# Editing a minibinder against DSY2247

Target, the UPF0735 ACT domain-containing protein DSY2247 from Bacillota: MAGQNRNKDFLIVSKDILPEAILKTAQAKELLVKGDANTINEAVDRVQLSRSAFYKYKDGVFPFYEASREKIITFSLTLENTAGVLSNVLNTIARFKANVLTINQGIPLQGIANVTISVENMGMVDIPENLLSALGEIDGVRKIEVIGQN

Starting binder, 69 residues: SEEERQFQELKNLSLPVNKAYYEKVGPKEPGKLVRVSDSILRETIRMAVANGEYDEFRNKLLALAKAAQ

The predicted pose of the binder on its target:
Amino acid sequence: MAGQNRNKDFLIVSKDILPEAILKTAQAKELLVKGDANTINEAVDRVQLSRSAFYKYKDGVFPFYEASREKIITFSLTLENTAGVLSNVLNTIARFKANVLTINQGIPLQGIANVTISVENMGMVDIPENLLSALGEIDGVRKIEVIGQN
Amino acid sequence: SEEERQFQELKNLSLPVNKAYYEKVGPKEPGKLVRVSDSILRETIRMAVANGEYDEFRNKLLALAKAAQ
Repeated sequence: MAGQNRNKDFLIVSKDILPEAILKTAQAKELLVKGDANTINEAVDRVQLSRSAFYKYKDGVFPFYEASREKIITFSLTLENTAGVLSNVLNTIARFKANVLTINQGIPLQGIANVTISVENMGMVDIPENLLSALGEIDGVRKIEVIGQN
Repeated sequence: SEEERQFQELKNLSLPVNKAYYEKVGPKEPGKLVRVSDSILRETIRMAVANGEYDEFRNKLLALAKAAQ
């Protein structure tokens, strides 16, 4: 069973109100996600942040990764084989304005179908977390997990 | 306490932005935004008050909340 999406409990604020050490923590995380830095030591050195400050703040600040707008995210879903379940999944994906690239549905066994859906992230790196939460709330979705991201 | 009042005030101002994010593809300028935990918000408030910047901080969040409407 997919866990509850905890990102909805975080507050969205402007970067320019953050204390310098917290802002640099977010910047270091952006470098790591984009691949502009390959280790934590490299990332914190580039933004002139101590490792201790990074570890202090890293779990409390989450930037939006706009530079990953072309990322492809692949979901594996276990769906009840009942009318409307897949349709509700696709409508939810469309509501988040994610572009569906592929849908692969296995043959249903014992009333359960395994479906793999790939979507193009249309501008926000962390949209998968919100989308995963919404998909997990749909009646008939038994399991959902991200199995790939590019 | 005054710190707790300030925290609750700013948290309430952020609610429309959070709702817009969960219902839409996020705000227009996502590169200028971050998500923060309660503890990070509290520390940010303490520093803004110490620097005499709380009202400026509050006004920026209010503007963001109005834009999310």

The binder has three helices and one strand. The strand makes backbone hydrogen bonds with two target segments, one around Leu11 and Val13, the other around Gly60 and Phe62. Nearby, target Ile12, Ile17 and Phe64 offer hydrophobic surface.

All structures and binding effects here are model predictions, and experiments might show something different. Each variant is made from the reference, the best design so far, and compared with it.

1. What happens on changing tyrosine 22 to lysine, glycine 31 to tryptophan, lysine 32 to aspartate and threonine 44 to phenylalanine? Binder Tyr22 contacts target Asn7, Lys8 and Asn130, loop residues Gly31 and Lys32 hydrogen-bond to target Lys15, and Thr44 touches target Ile17 and Pro19. Prediction: The variant is a far poorer predicted binder. It cannot be placed reliably, and no single edit can be blamed.

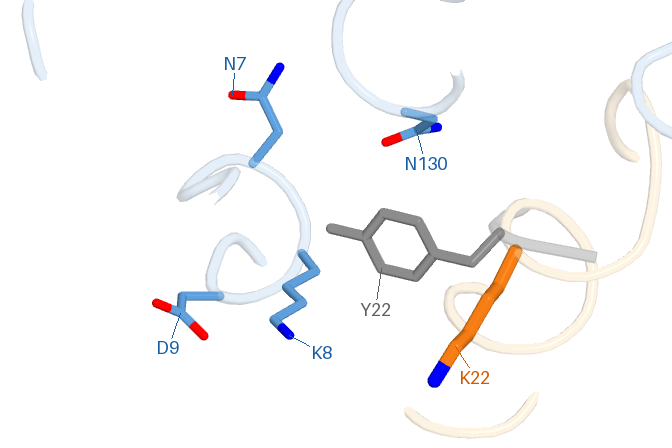
Tyrosine 22 to lysine, overlaid on the reference pose near target Asn7, Lys8 and Asn130, with the old side chain gray, the new orange and the target blue. Only one of the repeated predictions is pictured each time, with dashes for its possible hydrogen bonds; the text counts only contacts that most of the models share.

2. What about asparagine 18 to tyrosine, proline 30 to methionine, valine 36 to leucine and glutamate 43 to valine? In order, the old residues contact the target at Phe10 and Ile12, Phe64 and Met124, Leu11 and Val13, and Tyr57. Prediction: This variant probably comes out behind. The binder shifts, its Tyr18 reaches target Asn130, and its Leu36 reaches target Leu18 and Val61. Position 43 loses its hydrogen bond to target Tyr57, which may contribute.

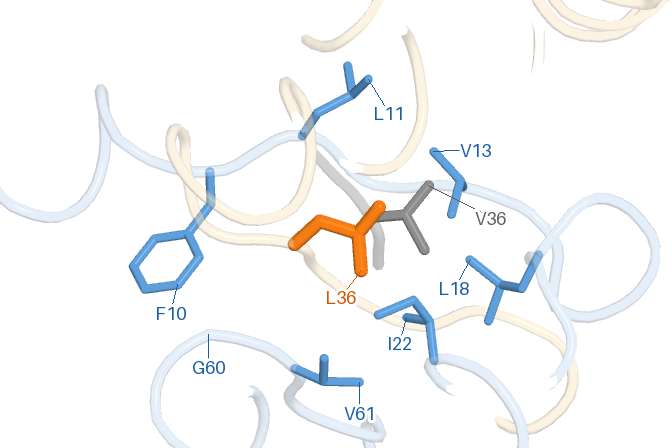
Valine 36 to leucine, near target Leu11, Val13, Leu18 and Val61.

3. How does asparagine 18 to leucine fare? In helix 1, Asn18 hydrogen-bonds to the backbone of target Phe10 and Ile12. Prediction: The edit is expected to enhance affinity greatly, and this variant becomes the reference. The binder shifts, setting its Leu18 against target Val13 and Ile17 and its Tyr21 against target Ser14. Leucine likely suits this nonpolar patch better than an amide, which is costly to take out of water.

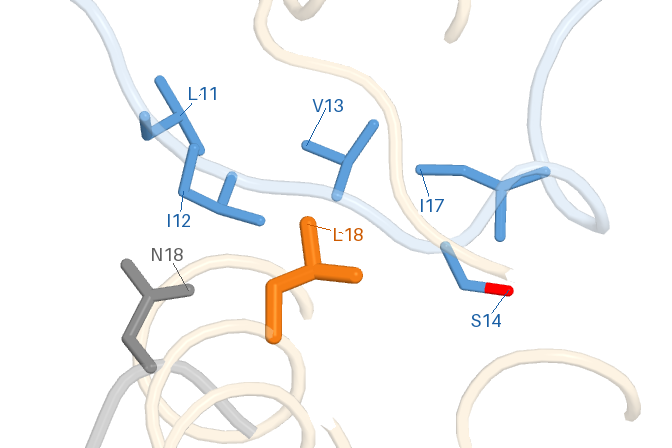
Asparagine 18 to leucine near target Val13 and Ile17, with the old binder overlaid on the new pose.

4. What does leucine 15 to proline do? Binder Leu15, in helix 1, only grazes target Leu11. Prediction: The variant comes out far behind, with no reliable placement. Proline lacks a backbone amide hydrogen, so it probably disrupts the helix.

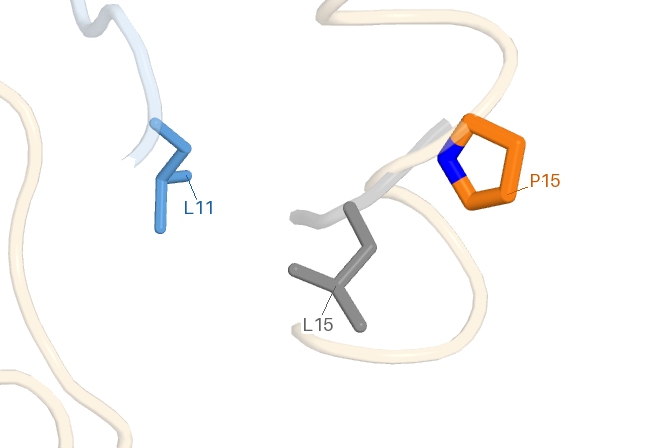
Leucine 15 to proline, overlaid on the reference pose near target Leu11.

5. And isoleucine 40 to valine? In helix 2, Ile40 rests against target Ile22, Tyr57 and Gly60. Prediction: Expected affinity is about unchanged, and the edit is not kept. The shorter valine lets go of target Tyr57, but binder Glu43 picks up that contact, perhaps compensating.

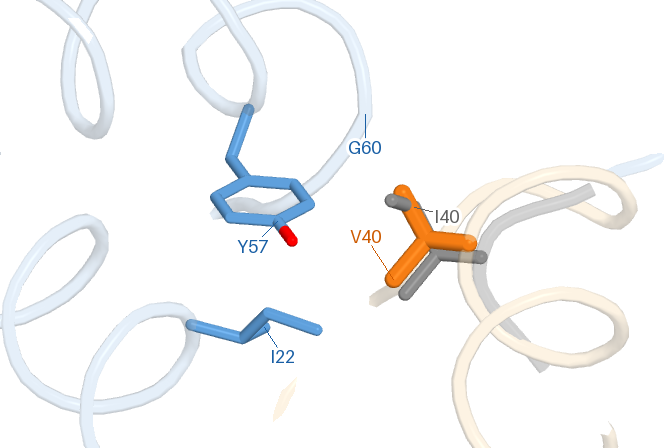
Isoleucine 40 to valine, near target Ile22, Tyr57 and Gly60.

6. What follows from leucine 18 to arginine, leucine 33 to tyrosine, threonine 44 to glycine and leucine 61 to glutamine? Binder Leu18 touches target Val13 and Ile17, Leu33 touches target Ile12 and Phe64, Thr44 meets target Pro19, and Leu61 grazes target Ile17. Prediction: Together they are predicted to destabilize the complex greatly. In a shifted pose, Tyr33 keeps its partners, while Arg18 hydrogen-bonds to the backbone of target Lys8 and Phe10. Lost hydrophobic contact at 18 and a helix-weakening glycine are plausible causes, though neither is isolated.

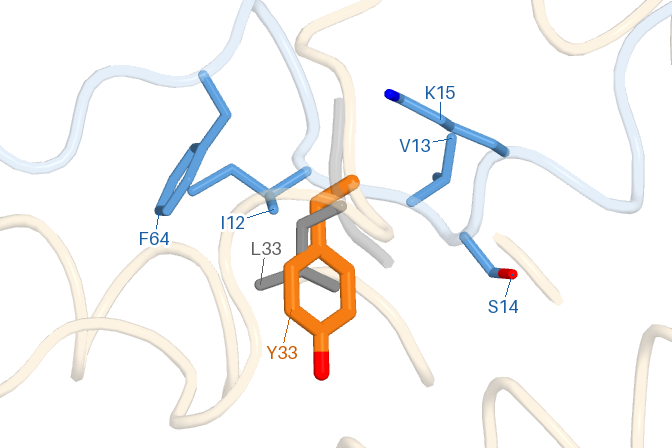
Leucine 33 to tyrosine, near target Ile12 and Phe64.

7. How does arginine 35 to isoleucine compare? On the binder's strand, Arg35 lies against target Phe10, Ile12 and Phe62. Prediction: The variant comes out about level, so the reference stays. Ile35 contacts target Phe10, Phe62, Phe64 and Val100 and keeps the backbone hydrogen bond to Phe62, suggesting that the positive charge is dispensable.

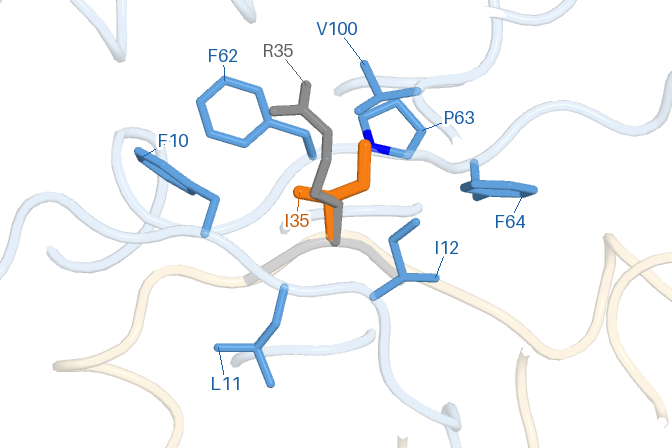
Arginine 35 to isoleucine near target Phe10, Phe62 and Phe64, with the old binder overlaid on the new pose.

8. What about lysine 32 to aspartate, valine 36 to tryptophan, isoleucine 40 to serine and glutamate 43 to tyrosine? Binder Lys32 hydrogen-bonds to target Lys15, and Val36 sits among target Val13, Leu18 and Val61. Ile40 touches target Ile22, Tyr57 and Gly60, while Glu43 forms a salt bridge with target Lys56. Prediction: The set is expected to reduce affinity sharply. No dependable bound arrangement emerges. Tryptophan may be too large for valine's space, but the other edits could also be responsible.

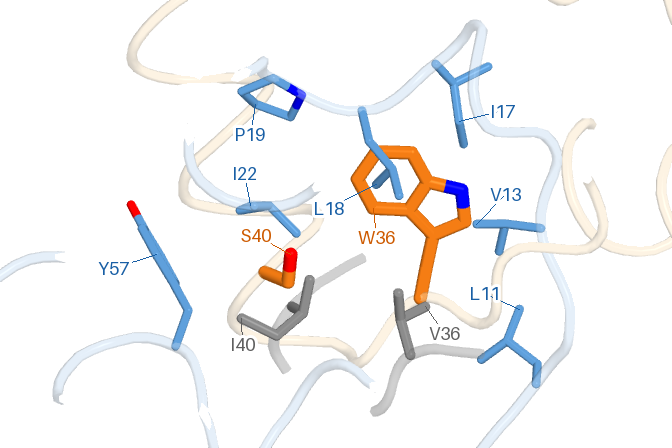
Valine 36 to tryptophan and isoleucine 40 to serine, overlaid on the reference pose near target Val13, Leu18, Ile22 and Tyr57.

9. What comes of leucine 15 to isoleucine, leucine 33 to phenylalanine, arginine 35 to isoleucine and isoleucine 40 to valine? Binder Leu15 grazes target Leu11, Leu33 and Arg35 cover target Phe10, Ile12, Phe62 and Phe64, and Ile40 meets target Ile22, Tyr57 and Gly60. Prediction: This is a comparable predicted binder, and it is not adopted. Phe33 adds target Val13 and Ser14, while Val40 gives up target Tyr57. These mostly conservative swaps seem to preserve the fit.

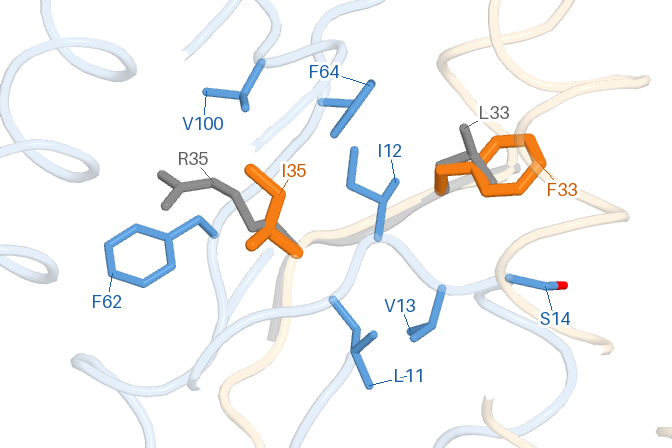
Arginine 35 to isoleucine and leucine 33 to phenylalanine near target Ile12, Phe62 and Phe64, with the old binder overlaid on the new pose.

10. What does leucine 33 to serine do? From the strand, Leu33 contacts target Ile12 and Phe64. Prediction: The edit is predicted to destabilize the complex severely. Ser33 still touches target Phe64 but no longer reaches Ile12. A small polar side chain probably leaves this hydrophobic surface poorly covered.

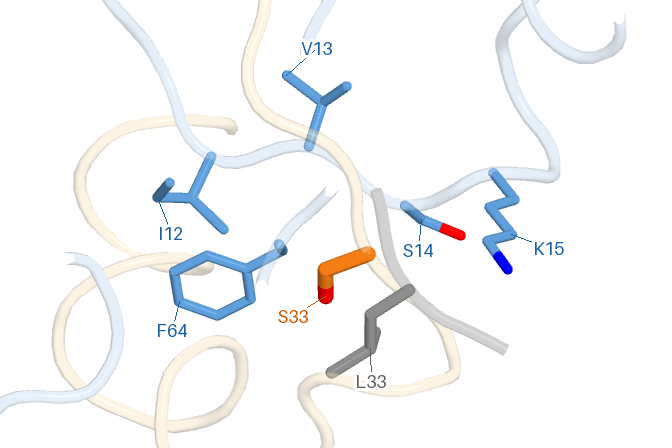
Leucine 33 to serine, near target Ile12 and Phe64.

11. And leucine 33 to phenylalanine, replacing the same contacts with target Ile12 and Phe64? Prediction: Computed binding hardly changes, and the reference holds. The ring keeps both partners and adds target Val13 and Ser14. Leucine apparently supplies enough hydrophobic bulk already.

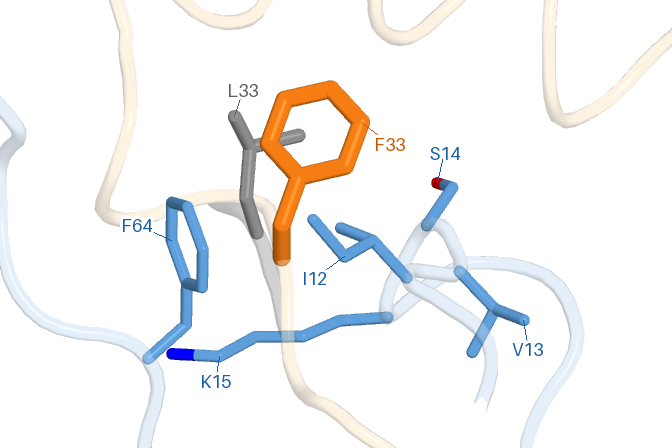
Leucine 33 to phenylalanine, near target Ile12, Val13, Ser14 and Phe64.

12. How do tyrosine 22 to phenylalanine, leucine 33 to phenylalanine, arginine 35 to isoleucine and aspartate 38 to glutamate fare together? Binder Tyr22 and Leu33 both touch target Ile12 and Phe64, Arg35 meets target Phe10, Ile12 and Phe62, and Asp38 shares a backbone hydrogen bond with target Asp9. Prediction: The variant comes out ahead and becomes the reference, carrying all four edits forward. Phe22 keeps tyrosine's partners, Phe33 adds target Val13 and Ser14, and Ile35 trades target Ile12 for Phe64. Glu38 keeps the backbone bond, though close to the like charge of target Asp9. Since the edits at 33 and 35 are each neutral alone, the gain may come from 22, 38 or the combination.

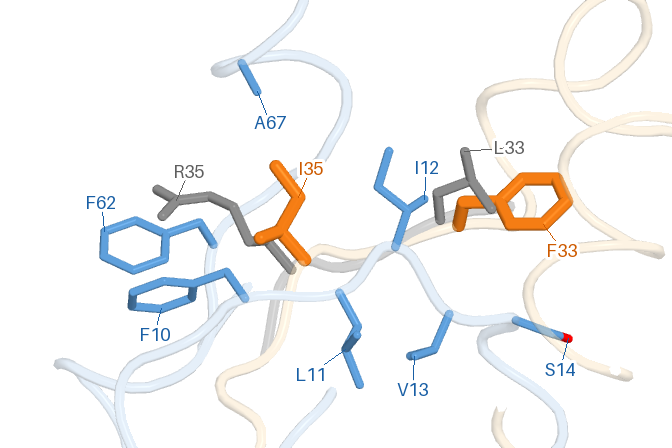
Arginine 35 to isoleucine and leucine 33 to phenylalanine, near target Phe10, Ile12, Ser14 and Phe62.

13. What about proline 27 to glutamate? Binder Pro27, late in helix 1, has no lasting contact with the target. Prediction: The result is a far poorer predicted binder that cannot be positioned with confidence. Contacts do not explain this, although proline may help shape the turn toward the strand.

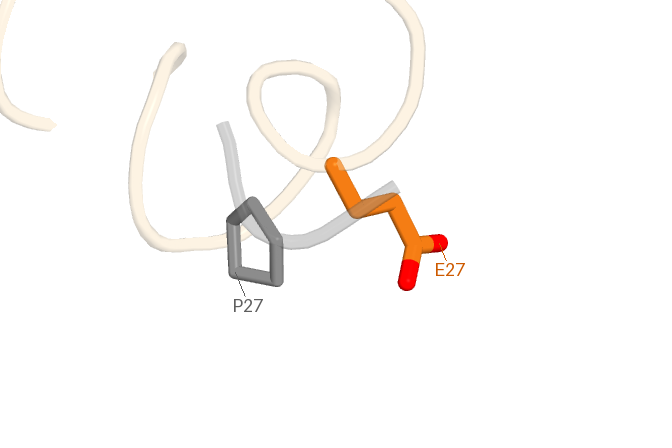
Proline 27 to glutamate, overlaid on the reference pose, with no target residue close enough to draw.

14. What happens with leucine 18 to alanine, phenylalanine 22 to leucine, proline 30 to isoleucine and glutamate 38 to aspartate? In order, the old residues contact the target at Val13, Ile12 and Phe64, Phe64 again, and Asp9. Prediction: The variant falls far behind. Ala18 touches target Ile12 instead of Val13, and Leu22 only brushes target Ile12 and Ile103, while Ile30 and Asp38 retain the old partners. Thinner hydrophobic contact along helix 1 is a likely cause.

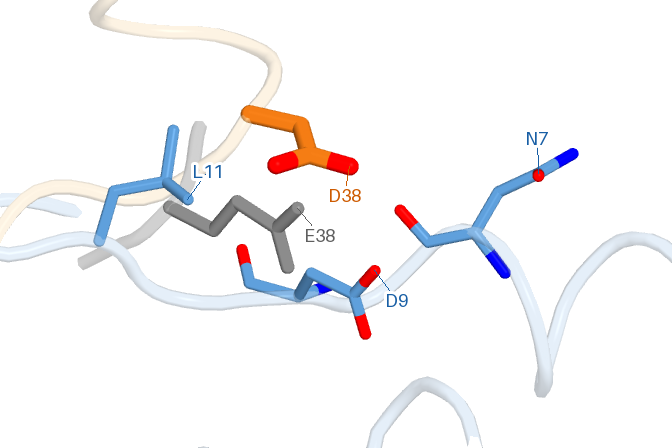
Glutamate 38 to aspartate near target Asn7, Asp9 and Leu11, with the old binder overlaid on the new pose.

15. How does arginine 42 to threonine compare? In helix 2, Arg42 just reaches target Asn7. Prediction: Expected affinity stays about the same, and the edit is not kept. Thr42 makes no persistent target contact, suggesting a peripheral position.

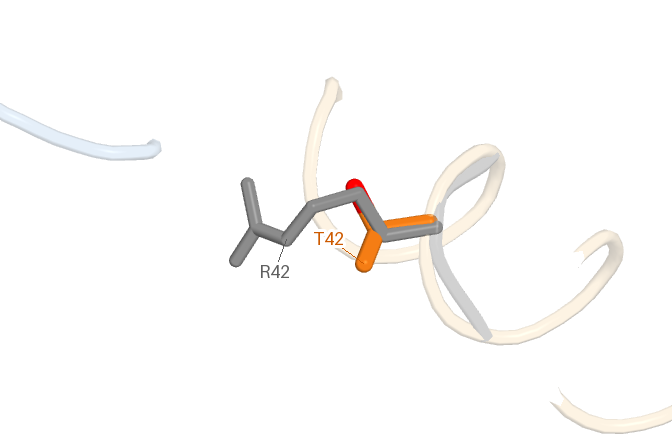
Arginine 42 to threonine, with the old binder overlaid on the new pose and no target residue close enough to draw.

16. What does leucine 64 to phenylalanine do? In helix 3, binder Leu64 touches target Ser14. Prediction: The variant comes out roughly even, leaving the reference in place. The ring also reaches target Ile17, but that extra contact seems to add little.

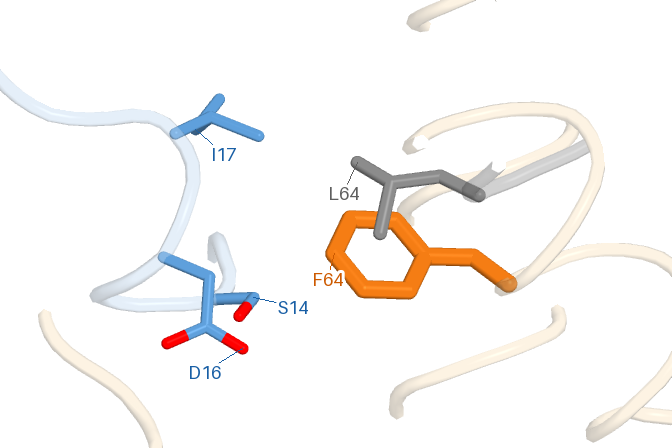
Leucine 64 to phenylalanine, near target Ser14, Asp16 and Ile17.

The best design is variant 12, a far better predicted binder than the start. It carries Leu18, Phe22, Phe33, Ile35 and Glu38, and its interface is modelled with confidence.

Final sequence: SEEERQFQELKNLSLPVLKAYFEKVGPKEPGKFVIVSESILRETIRMAVANGEYDEFRNKLLALAKAAQ

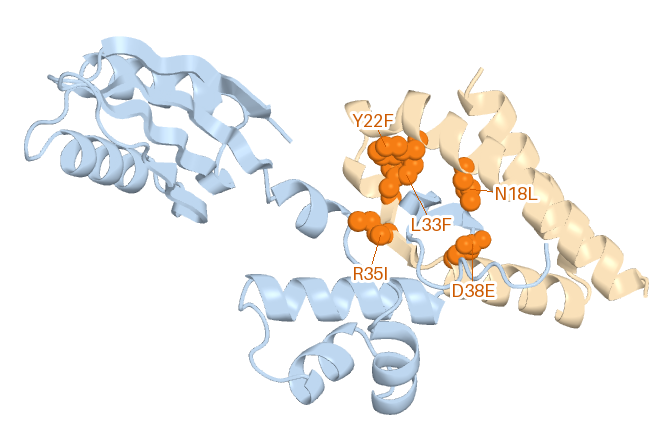
The final complex, with the target pale blue, the binder pale orange and side chains that differ from the start as orange spheres.

What does this target want? The predictions favor a binder whose residues 32 to 38 make backbone hydrogen bonds with the target, supported by hydrophobic side chains. The clearest preferences are leucine at binder position 18, against target Val13, and leucine or phenylalanine at 33, over target Ile12 and Phe64. An aromatic ring at 22 and valine at 36 also appear favored, though that evidence comes from combined edits. Position 35 accepts arginine or isoleucine, and 40, 42 and 64 tolerate valine, threonine and phenylalanine, respectively.

The predictions argue against serine at 33, proline at 15 within helix 1, and glutamate in place of binder Pro27. Less directly, they also disfavor a charged or very small side chain at 18.